The target is Cas2 from Pseudomonadota, a CRISPR-associated endoribonuclease, and the sequence used may be one domain of it.

Target sequence: MQADEVRFMWLMVFFDLPTRTKPQRRRANRFRQFLKKDGYIMLQFSVYARVCRGQDAVDKHVRRVRTSLPKEGSVRTLQVTDRQYGRMELMLGIAPKTEEIGSSQMVLL

The design begins from this 71-residue minibinder: SSLFEGILQHLNKEGLKKIIEQMVEAAKADGDEPIDKEKLKRAIRNFLHANVKNEKLRKIIDELLDEVFSQ

Predicted starting complex, target first:
Amino acid sequence: MQADEVRFMWLMVFFDLPTRTKPQRRRANRFRQFLKKDGYIMLQFSVYARVCRGQDAVDKHVRRVRTSLPKEGSVRTLQVTDRQYGRMELMLGIAPKTEEIGSSQMVLL
Amino acid sequence: SSLFEGILQHLNKEGLKKIIEQMVEAAKADGDEPIDKEKLKRAIRNFLHANVKNEKLRKIIDELLDEVFSQ
Repeated sequence: MQADEVRFMWLMVFFDLPTRTKPQRRRANRFRQFLKKDGYIMLQFSVYARVCRGQDAVDKHVRRVRTSLPKEGSVRTLQVTDRQYGRMELMLGIAPKTEEIGSSQMVLL
Repeated sequence: SSLFEGILQHLNKEGLKKIIEQMVEAAKADGDEPIDKEKLKRAIRNFLHANVKNEKLRKIIDELLDEVFSQ
């Protein structure tokens, strides 16, 4: 018989931070670096995700985001299970090009 | 999402492996107990496949996952 098995979840962080001025860009970069240092990976601009080992880890990392909030802008967090995350759909508004396989935009599909 | 897949394509295999290893390290940092490796591997695979539709890139991801979790 096994003890309680660790349930992996994903903590998504969505942010909208001003970047018009140089100090605003610095603060946004500091927040992105904080997320990277805390184990998040970037899914797309302003969307980061971290695998979290159980609810305690999610709660801890939500608190860490709260204490590291930038002075301006907004931040949203969303906890999902790995099954819920796997149901995410990638929907592209523009047909992928096949011209440059391996390029950052041409291999999408 | 297209930016994420583009970022992955700019990485060589070693860079993509480091991203996977960073996720493993994040999971290890969350507690002291041994990690259920098969559950973690499945979670990371589901995550990466949800963000990647290119079949060549998906195959590379699966190979790297096997490599990281076989060690």

The target's site spans strands carrying Phe8, Trp10, Ile41, Leu43 and Arg50 to Arg53, with nearby helices contributing Lys36, Lys60, His61, Asp82 and Tyr85. All structures and outcomes here come from computer prediction, not experiment.

Each variant is built on the baseline, the best design so far, and compared with it. Residues belong to the binder unless marked as the target's.

## Variant 1

D30N/A50S alters both main helices. Asp30 forms a salt bridge with target Arg50 and hydrogen-bonds to the target's Arg53 backbone, while Ala50 rests on target Tyr85. Which is predicted to bind more tightly, variant or baseline?

Result: The baseline, by far. The variant has no reliable placement. Losing the charge that pairs with the arginine is a plausible cause, though Ser50 may contribute.

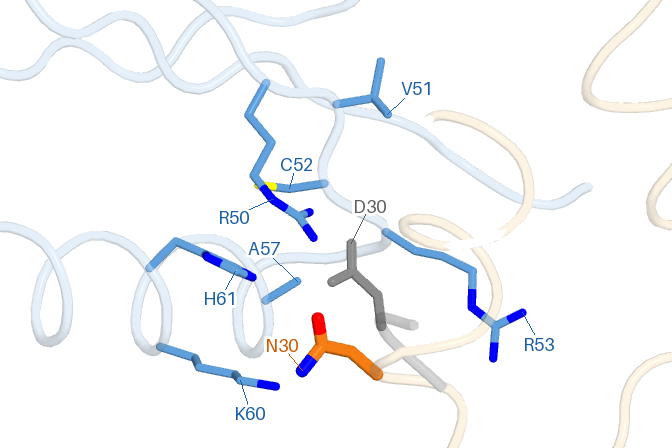
D30N near target Arg50 and Arg53, with the old side chain gray, the new one orange and target residues blue. Only one of the repeated predictions is pictured each time, with dashes for its possible hydrogen bonds; the discussion ignores those that don't recur across predictions.

## Variant 2

In E5W/L40E, the original Glu5 has no steady target contact, and Leu40 lies against target Phe8. Is the pair predicted to be deleterious to binding?

Result: Yes, severely. No convincing complex emerges. Glutamate probably suits the aromatic ring poorly, but its effect is inseparable from that of Trp5.

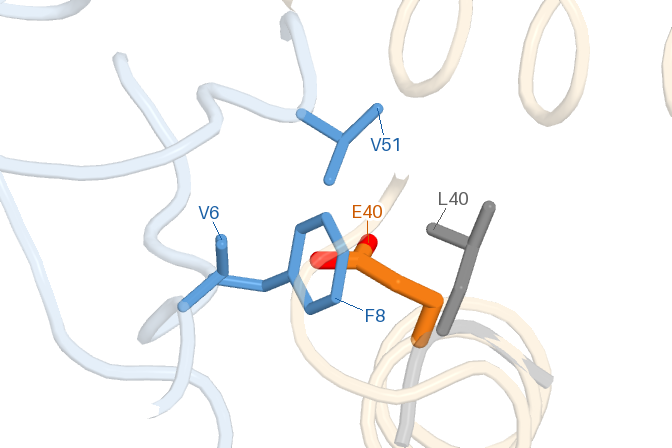
L40E laid onto the baseline pose, near target Val6, Phe8 and Val51.

## Variant 3

H10Y/D36K replaces His10, which touches target Ser104, and Asp36, which grazes target Phe8. Good or bad for predicted binding?

Result: Very bad. Neither new residue holds a contact, the binder shifts, and Met23 leaves target Trp10. That lost hydrophobic packing may explain part of the drop.

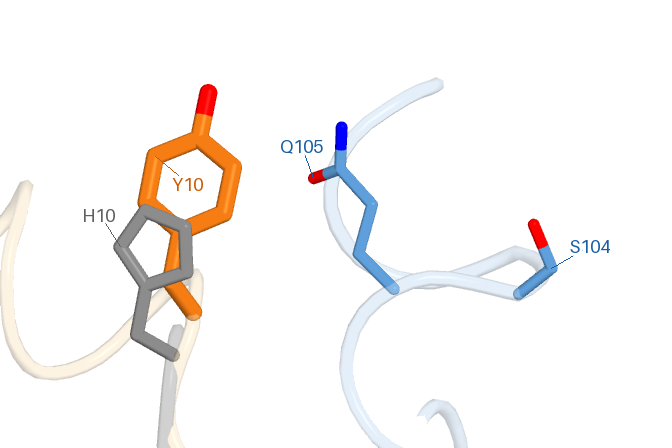
H10Y near target Ser104 and Gln105.

## Variant 4

E5M/D30S changes the uninvolved Glu5 and the salt-bridging Asp30. Is it predicted to improve on the baseline?

Result: No, it is a large step backward. Met5 reaches target Leu109, but Ser30 merely touches target Arg53. The pose shifts, taking Leu3 and Phe4 off target Gln44 and Leu43, respectively. Short, neutral serine seems unable to replace the carboxylate.

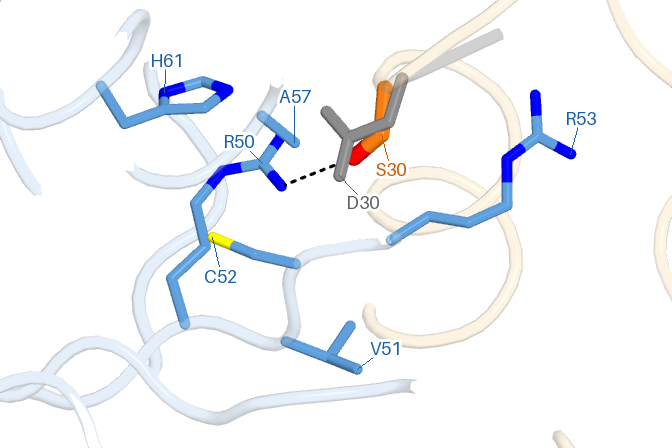
D30S near target Arg50, Arg53 and Ala57.

## Variant 5

Q22K/M23N lies in the first helix, where Gln22 has no stable contact and Met23 packs against target Trp10 and Ile41. Which is expected to bind more tightly, variant or baseline?

Result: The variant, which becomes the baseline. Lys22 hydrogen-bonds to the backbone of target Lys36 and Tyr40 and lies along target Gly39 and Ile41. Asn23 touches target Trp10 and Val51. The pose shifts, with Ile7 gaining contacts as Leu3 and Phe4 lose some. Lysine's reach to the backbone carbonyls may help, though neither mutation is tested alone.

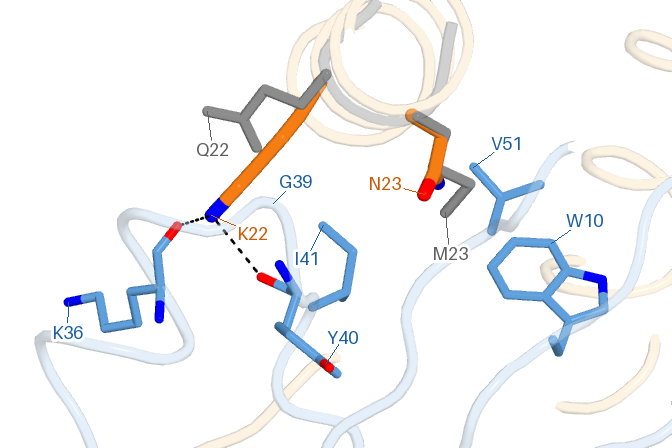
Q22K/M23N near target Trp10, Lys36, Tyr40 and Ile41.

## Variant 6

A26T/E33P replaces Ala26, whose backbone bonds to target Arg50, and Glu33, which holds target Arg53 by a backbone hydrogen bond and a salt bridge. Is it predicted to harm binding?

Result: Yes, greatly. The binder cannot be placed with confidence. Branched threonine may crowd the helix contact, while proline removes a charge and constrains the loop.

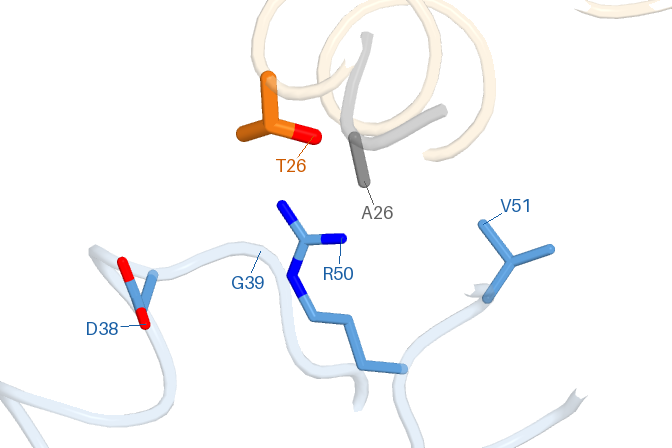
A26T laid onto the baseline pose, near target Gly39 and Arg50.

## Variant 7

L11W/L40H/N54W introduces aromatic rings. Leu11 has no steady contact, Leu40 meets target Phe8, and Asn54 brushes target Val107 and Leu109. Good or bad for modelled binding?

Result: Very bad, with no dependable pose. Histidine may fit less well than leucine beside target Phe8, or the tryptophans may be too bulky.

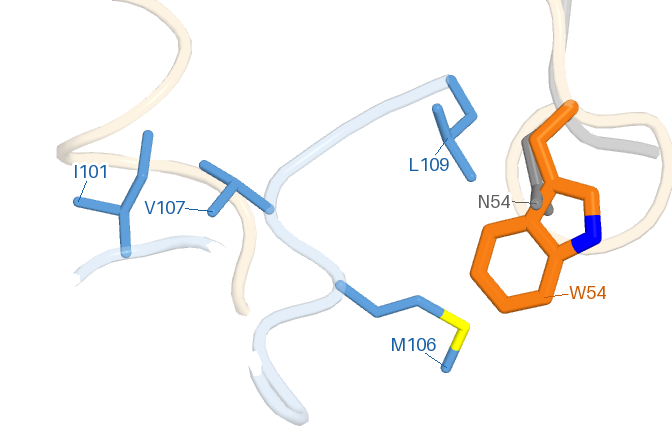
N54W near target Val107 and Leu109.

## Variant 8

A27S/N46F changes Ala27, lightly touching target Phe8, Val51 and Arg53, and Asn46, set against target Gly86. Is an improvement predicted?

Result: No, a major decline. The binding position becomes uncertain. Phenylalanine may be too large where the helices approach closely, and serine adds polarity beside a hydrophobic patch.

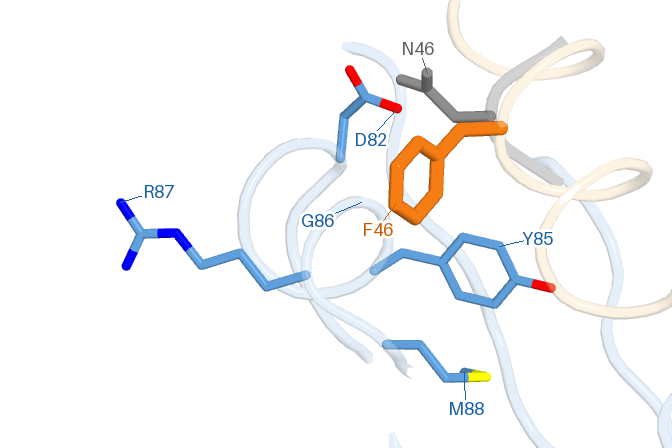
N46F near target Asp82, Tyr85 and Gly86.

## Variant 9

I35V/L40F/F47H alters hydrophobic contacts. Ile35 and Leu40 flank target Phe8, while Phe47 nestles among target Trp10, Ile41, Leu43 and Tyr85. Does the variant or the baseline have the tighter predicted binding?

Result: The baseline, by a wide margin. No trustworthy complex forms. Polar histidine probably fills the pocket poorly, and the other mutations may disturb the fit around target Phe8.

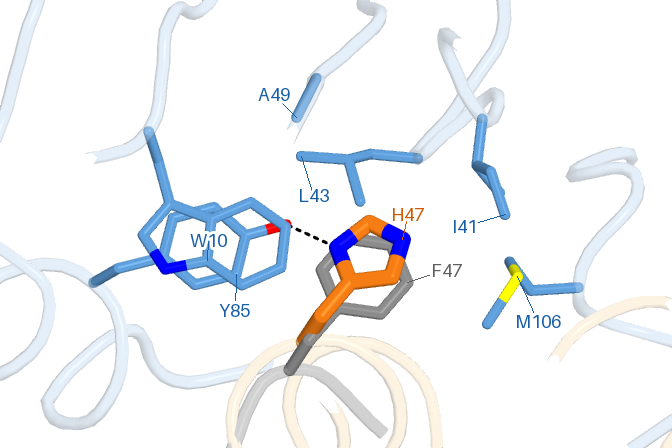
F47H near target Trp10, Ile41, Leu43 and Tyr85.

## Variant 10

A43S/F47I replaces Ala43, which sits against target Asp82, and the pocket-filling Phe47. Is it expected to be deleterious?

Result: Yes, strongly. The binder finds no clear position. Isoleucine is hydrophobic but lacks the broad ring, so shape may matter here, although Ser43 could also be responsible.

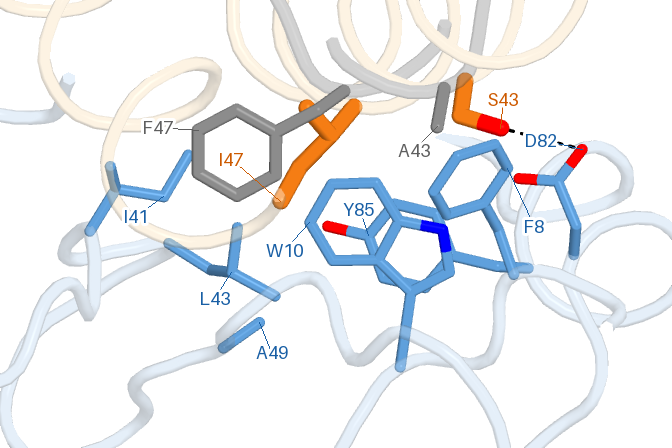
A43S/F47I near target Trp10, Leu43, Asp82 and Tyr85.

## Variant 11

In D30L/N46K/L57M, the outgoing Asp30 engages target Arg50, Arg53, Lys60 and His61. Asn46 touches target Gly86, and Leu57 has no lasting contact. Good or bad for predicted binding?

Result: Very bad, and the pose is unresolved. Leucine offers this basic cluster neither charge nor hydrogen bonds, a likely contributor.

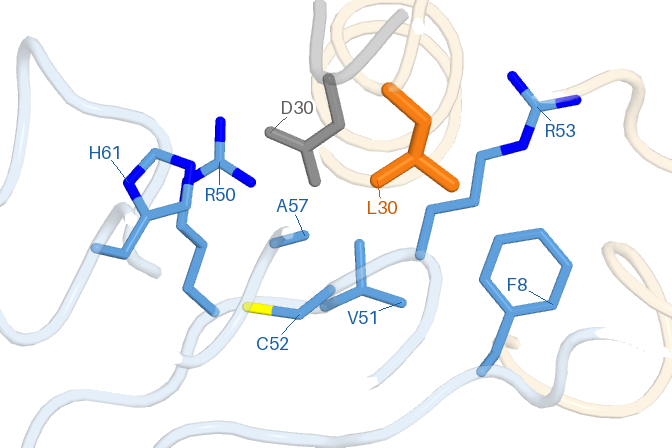
D30L laid onto the baseline pose, near target Arg50, Arg53 and His61.

## Variant 12

N23I/A27V makes the first helix more hydrophobic. Asn23 contacts target Trp10 and Val51, and Ala27 skims target Phe8, Val51 and Arg53. Is it predicted to be an improvement?

Result: No, it is far worse. In a different pose, Ile23 keeps target Val51 but loses target Trp10, while Val27 presses on target Phe8 and Arg53. The branched side chains may keep the helix from seating as before.

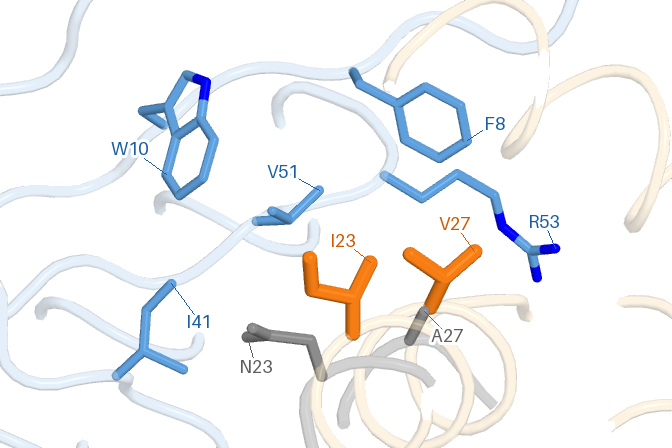
N23I/A27V near target Phe8, Trp10, Val51 and Arg53.

## Variant 13

G6Y/E33Q/N54L changes loop residues. Glu33 pairs with target Arg53, Gly6 grazes target Met42 and Leu43, and Asn54 brushes target Val107 and Leu109. Which is modelled to bind more tightly, variant or baseline?

Result: The baseline. Gln33 keeps the backbone bond without the salt bridge, and Tyr6 and Leu54 find no steady partner. The shifted binder gains contacts with target Leu90 and Leu108, but Ile7 lets go of target Met42 and Leu43. The losses apparently outweigh the gains.

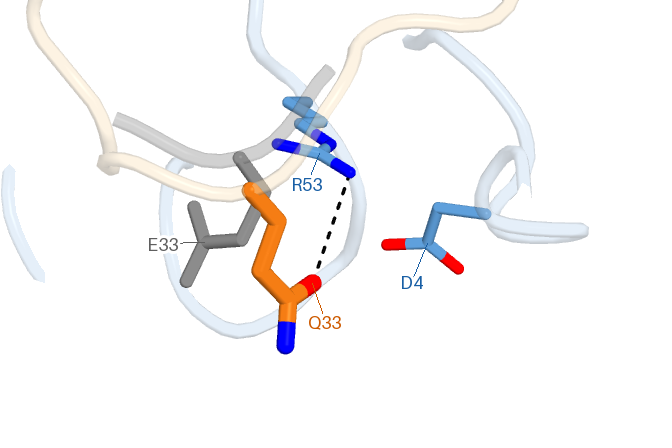
E33Q near target Asp4 and Arg53.

## Variant 14

L3Y/H10K/N51D replaces Leu3 and His10, now without stable contacts, and Asn51, which lightly touches target Leu43, Tyr85 and Leu90. Is it predicted to be deleterious?

Result: No, it is advantageous and becomes the baseline. Tyr3 and Lys10 stay unengaged, and Asp51 only brushes target Leu43, Leu90 and Ser103. Ile19 gains target Met106 while Ile7 loses its hold. These contacts do not clearly explain the gain.

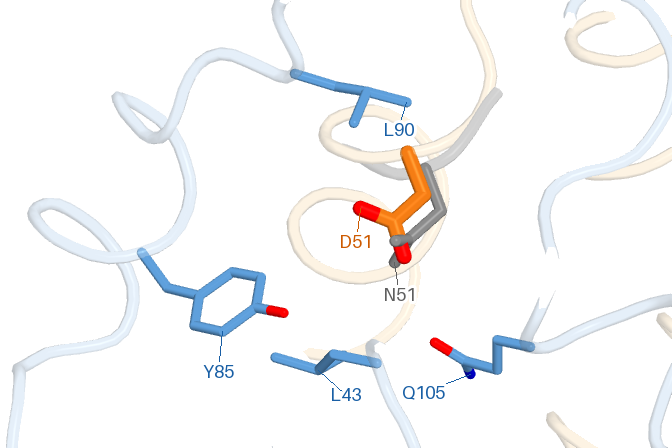
N51D near target Leu43, Tyr85 and Leu90.

## Variant 15

F4H/D30K replaces Phe4, now against target Thr98, and Asp30, salt-bridged to target Arg50 and Lys60. Good or bad for computed binding?

Result: Very bad, leaving no credible pose. Lysine would face like charges, and every variant lacking Asp30 fares much worse, though each carries other mutations.

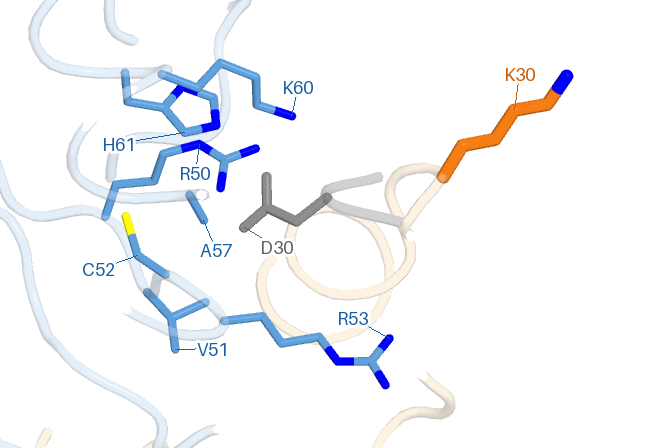
D30K laid onto the baseline pose, near target Arg50, Arg53 and Lys60.

## Variant 16

R42K/D51N changes Arg42, salt-bridged to target Asp82, and Asp51, which skims target Leu43, Leu90 and Ser103. Is it expected to improve on the baseline?

Result: No, it is a step backward. Lys42 scarcely reaches target Asp82, although Asn51 hydrogen-bonds to target Tyr85. The pose shifts, adding contacts at the binder's N-terminus but costing Ile19, Asn23 and Asn46 some packing. Arginine's longer reach may matter, as may the charge at position 51.

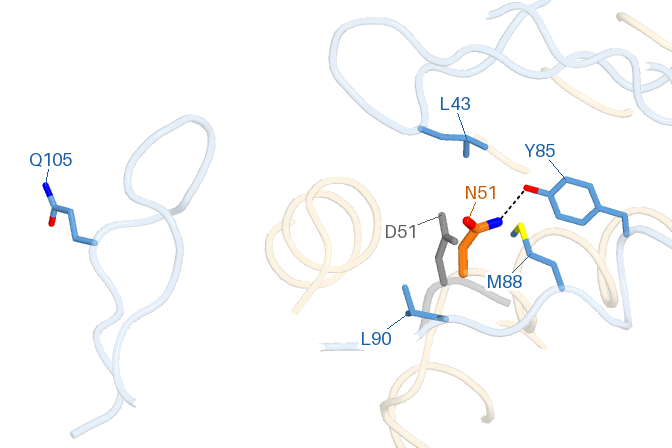
D51N near target Leu43, Tyr85 and Leu90.

## Variant 17

K22Q/A43S replaces Lys22, bonded to the backbone of target Lys36 and Tyr40, and Ala43, beside target Asp82. Which is predicted to bind more tightly, variant or baseline?

Result: The baseline, by far. Gln22 makes no steady contact. Ser43 hydrogen-bonds to target Trp10 and Asp82, but the binder shifts, losing the Arg42 salt bridge and Phe47's contact with target Ile41. The new bonds seem a poor trade.

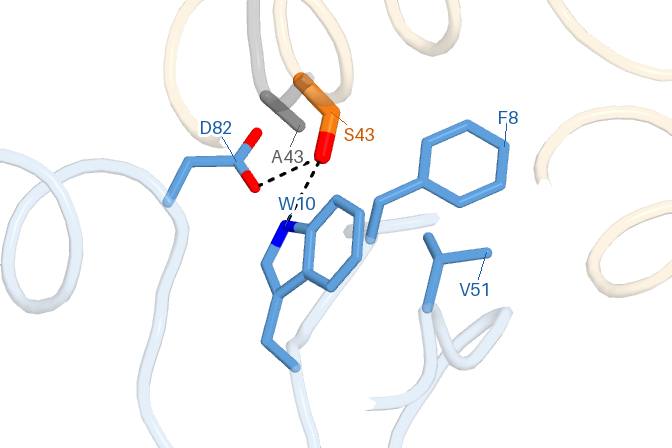
A43S near target Trp10 and Asp82.

## Variant 18

I7K/L16Y replaces Ile7 and Leu16, neither now in steady contact with the target. Is it predicted to hurt binding?

Result: No, it helps and becomes the baseline. Lys7 just reaches target Leu43, and Tyr16 holds no contact. As the pose shifts, Asp51 settles against target Leu90 and Ile19 leaves target Met106. The contacts offer no clear reason for the gain.

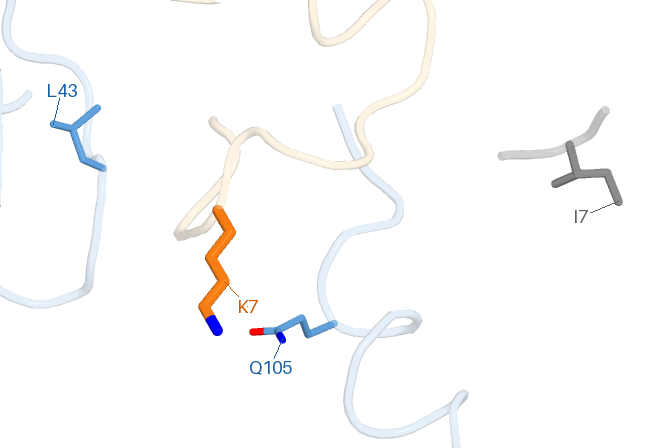
I7K near target Leu43 and Gln105, with the previous binder laid onto the new pose.

## Variant 19

E33M/A50S changes Glu33, whose backbone bonds to target Arg53, and Ala50, resting on target Tyr85. Good or bad for predicted binding?

Result: Very bad, although both contacts survive. In the shifted pose, Leu8 and Ile19 gain packing, Asn46 swaps its hydrogen bond with target Asp82 for one to that residue's backbone, and Asp51 leaves target Leu90. Losing negative charge near target Arg53 may contribute, as may adding polarity against the tyrosine.

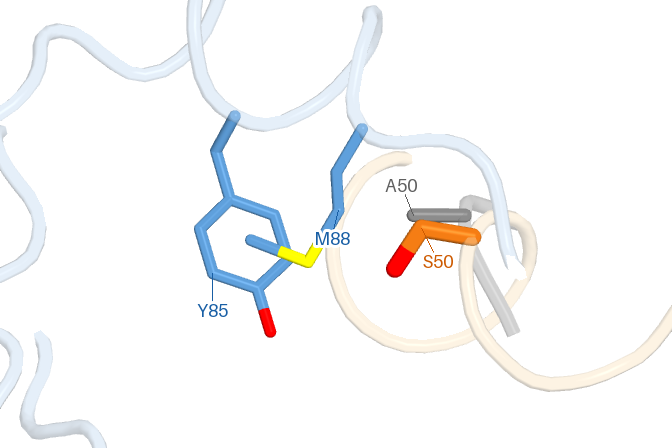
A50S near target Tyr85 and Met88.

## What the target wants

The best design is variant 18, which accumulates L3Y/I7K/H10K/L16Y/Q22K/M23N/N51D. Its modelled interface is confident, and its predicted binding is far better than the starting design's.

Final sequence: SSYFEGKLQKLNKEGYKKIIEKNVEAAKADGDEPIDKEKLKRAIRNFLHADVKNEKLRKIIDELLDEVFSQ

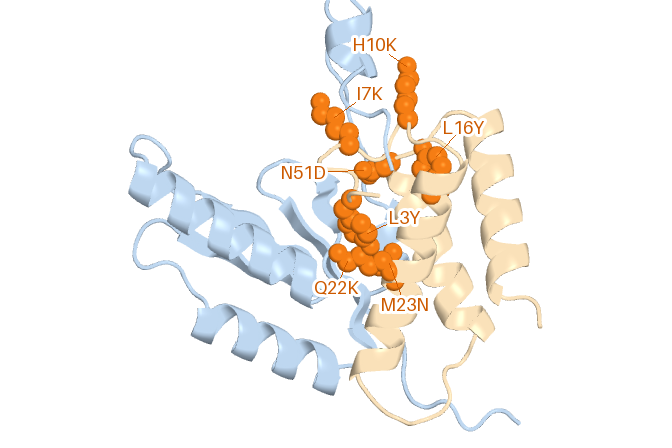
The final complex, with the target pale blue, the binder pale orange and side chains that differ from the start as orange spheres.

Because mutations always come in groups, preferences at single positions are inferences. The predictions favor an acidic Asp30 facing target Arg50, Lys60 and His61, with the backbone of Glu33 and Pro34 holding target Arg53. They favor aromatic Phe47 among target Trp10, Ile41, Leu43 and Tyr85, and aliphatic Ile35 and Leu40 against target Phe8.

Around this core, they favor Lys22 reaching the target backbone, Asn23 beside target Trp10, Arg42 and Asn46 engaging target Asp82, and Asp51 against target Leu90. Small alanines suit the close approaches at positions 26, 27, 43 and 50.

The changes to avoid, by these predictions, are removing the negative charge at 30 or 33, replacing Leu40 or Phe47, and putting serine or branched side chains in place of those alanines.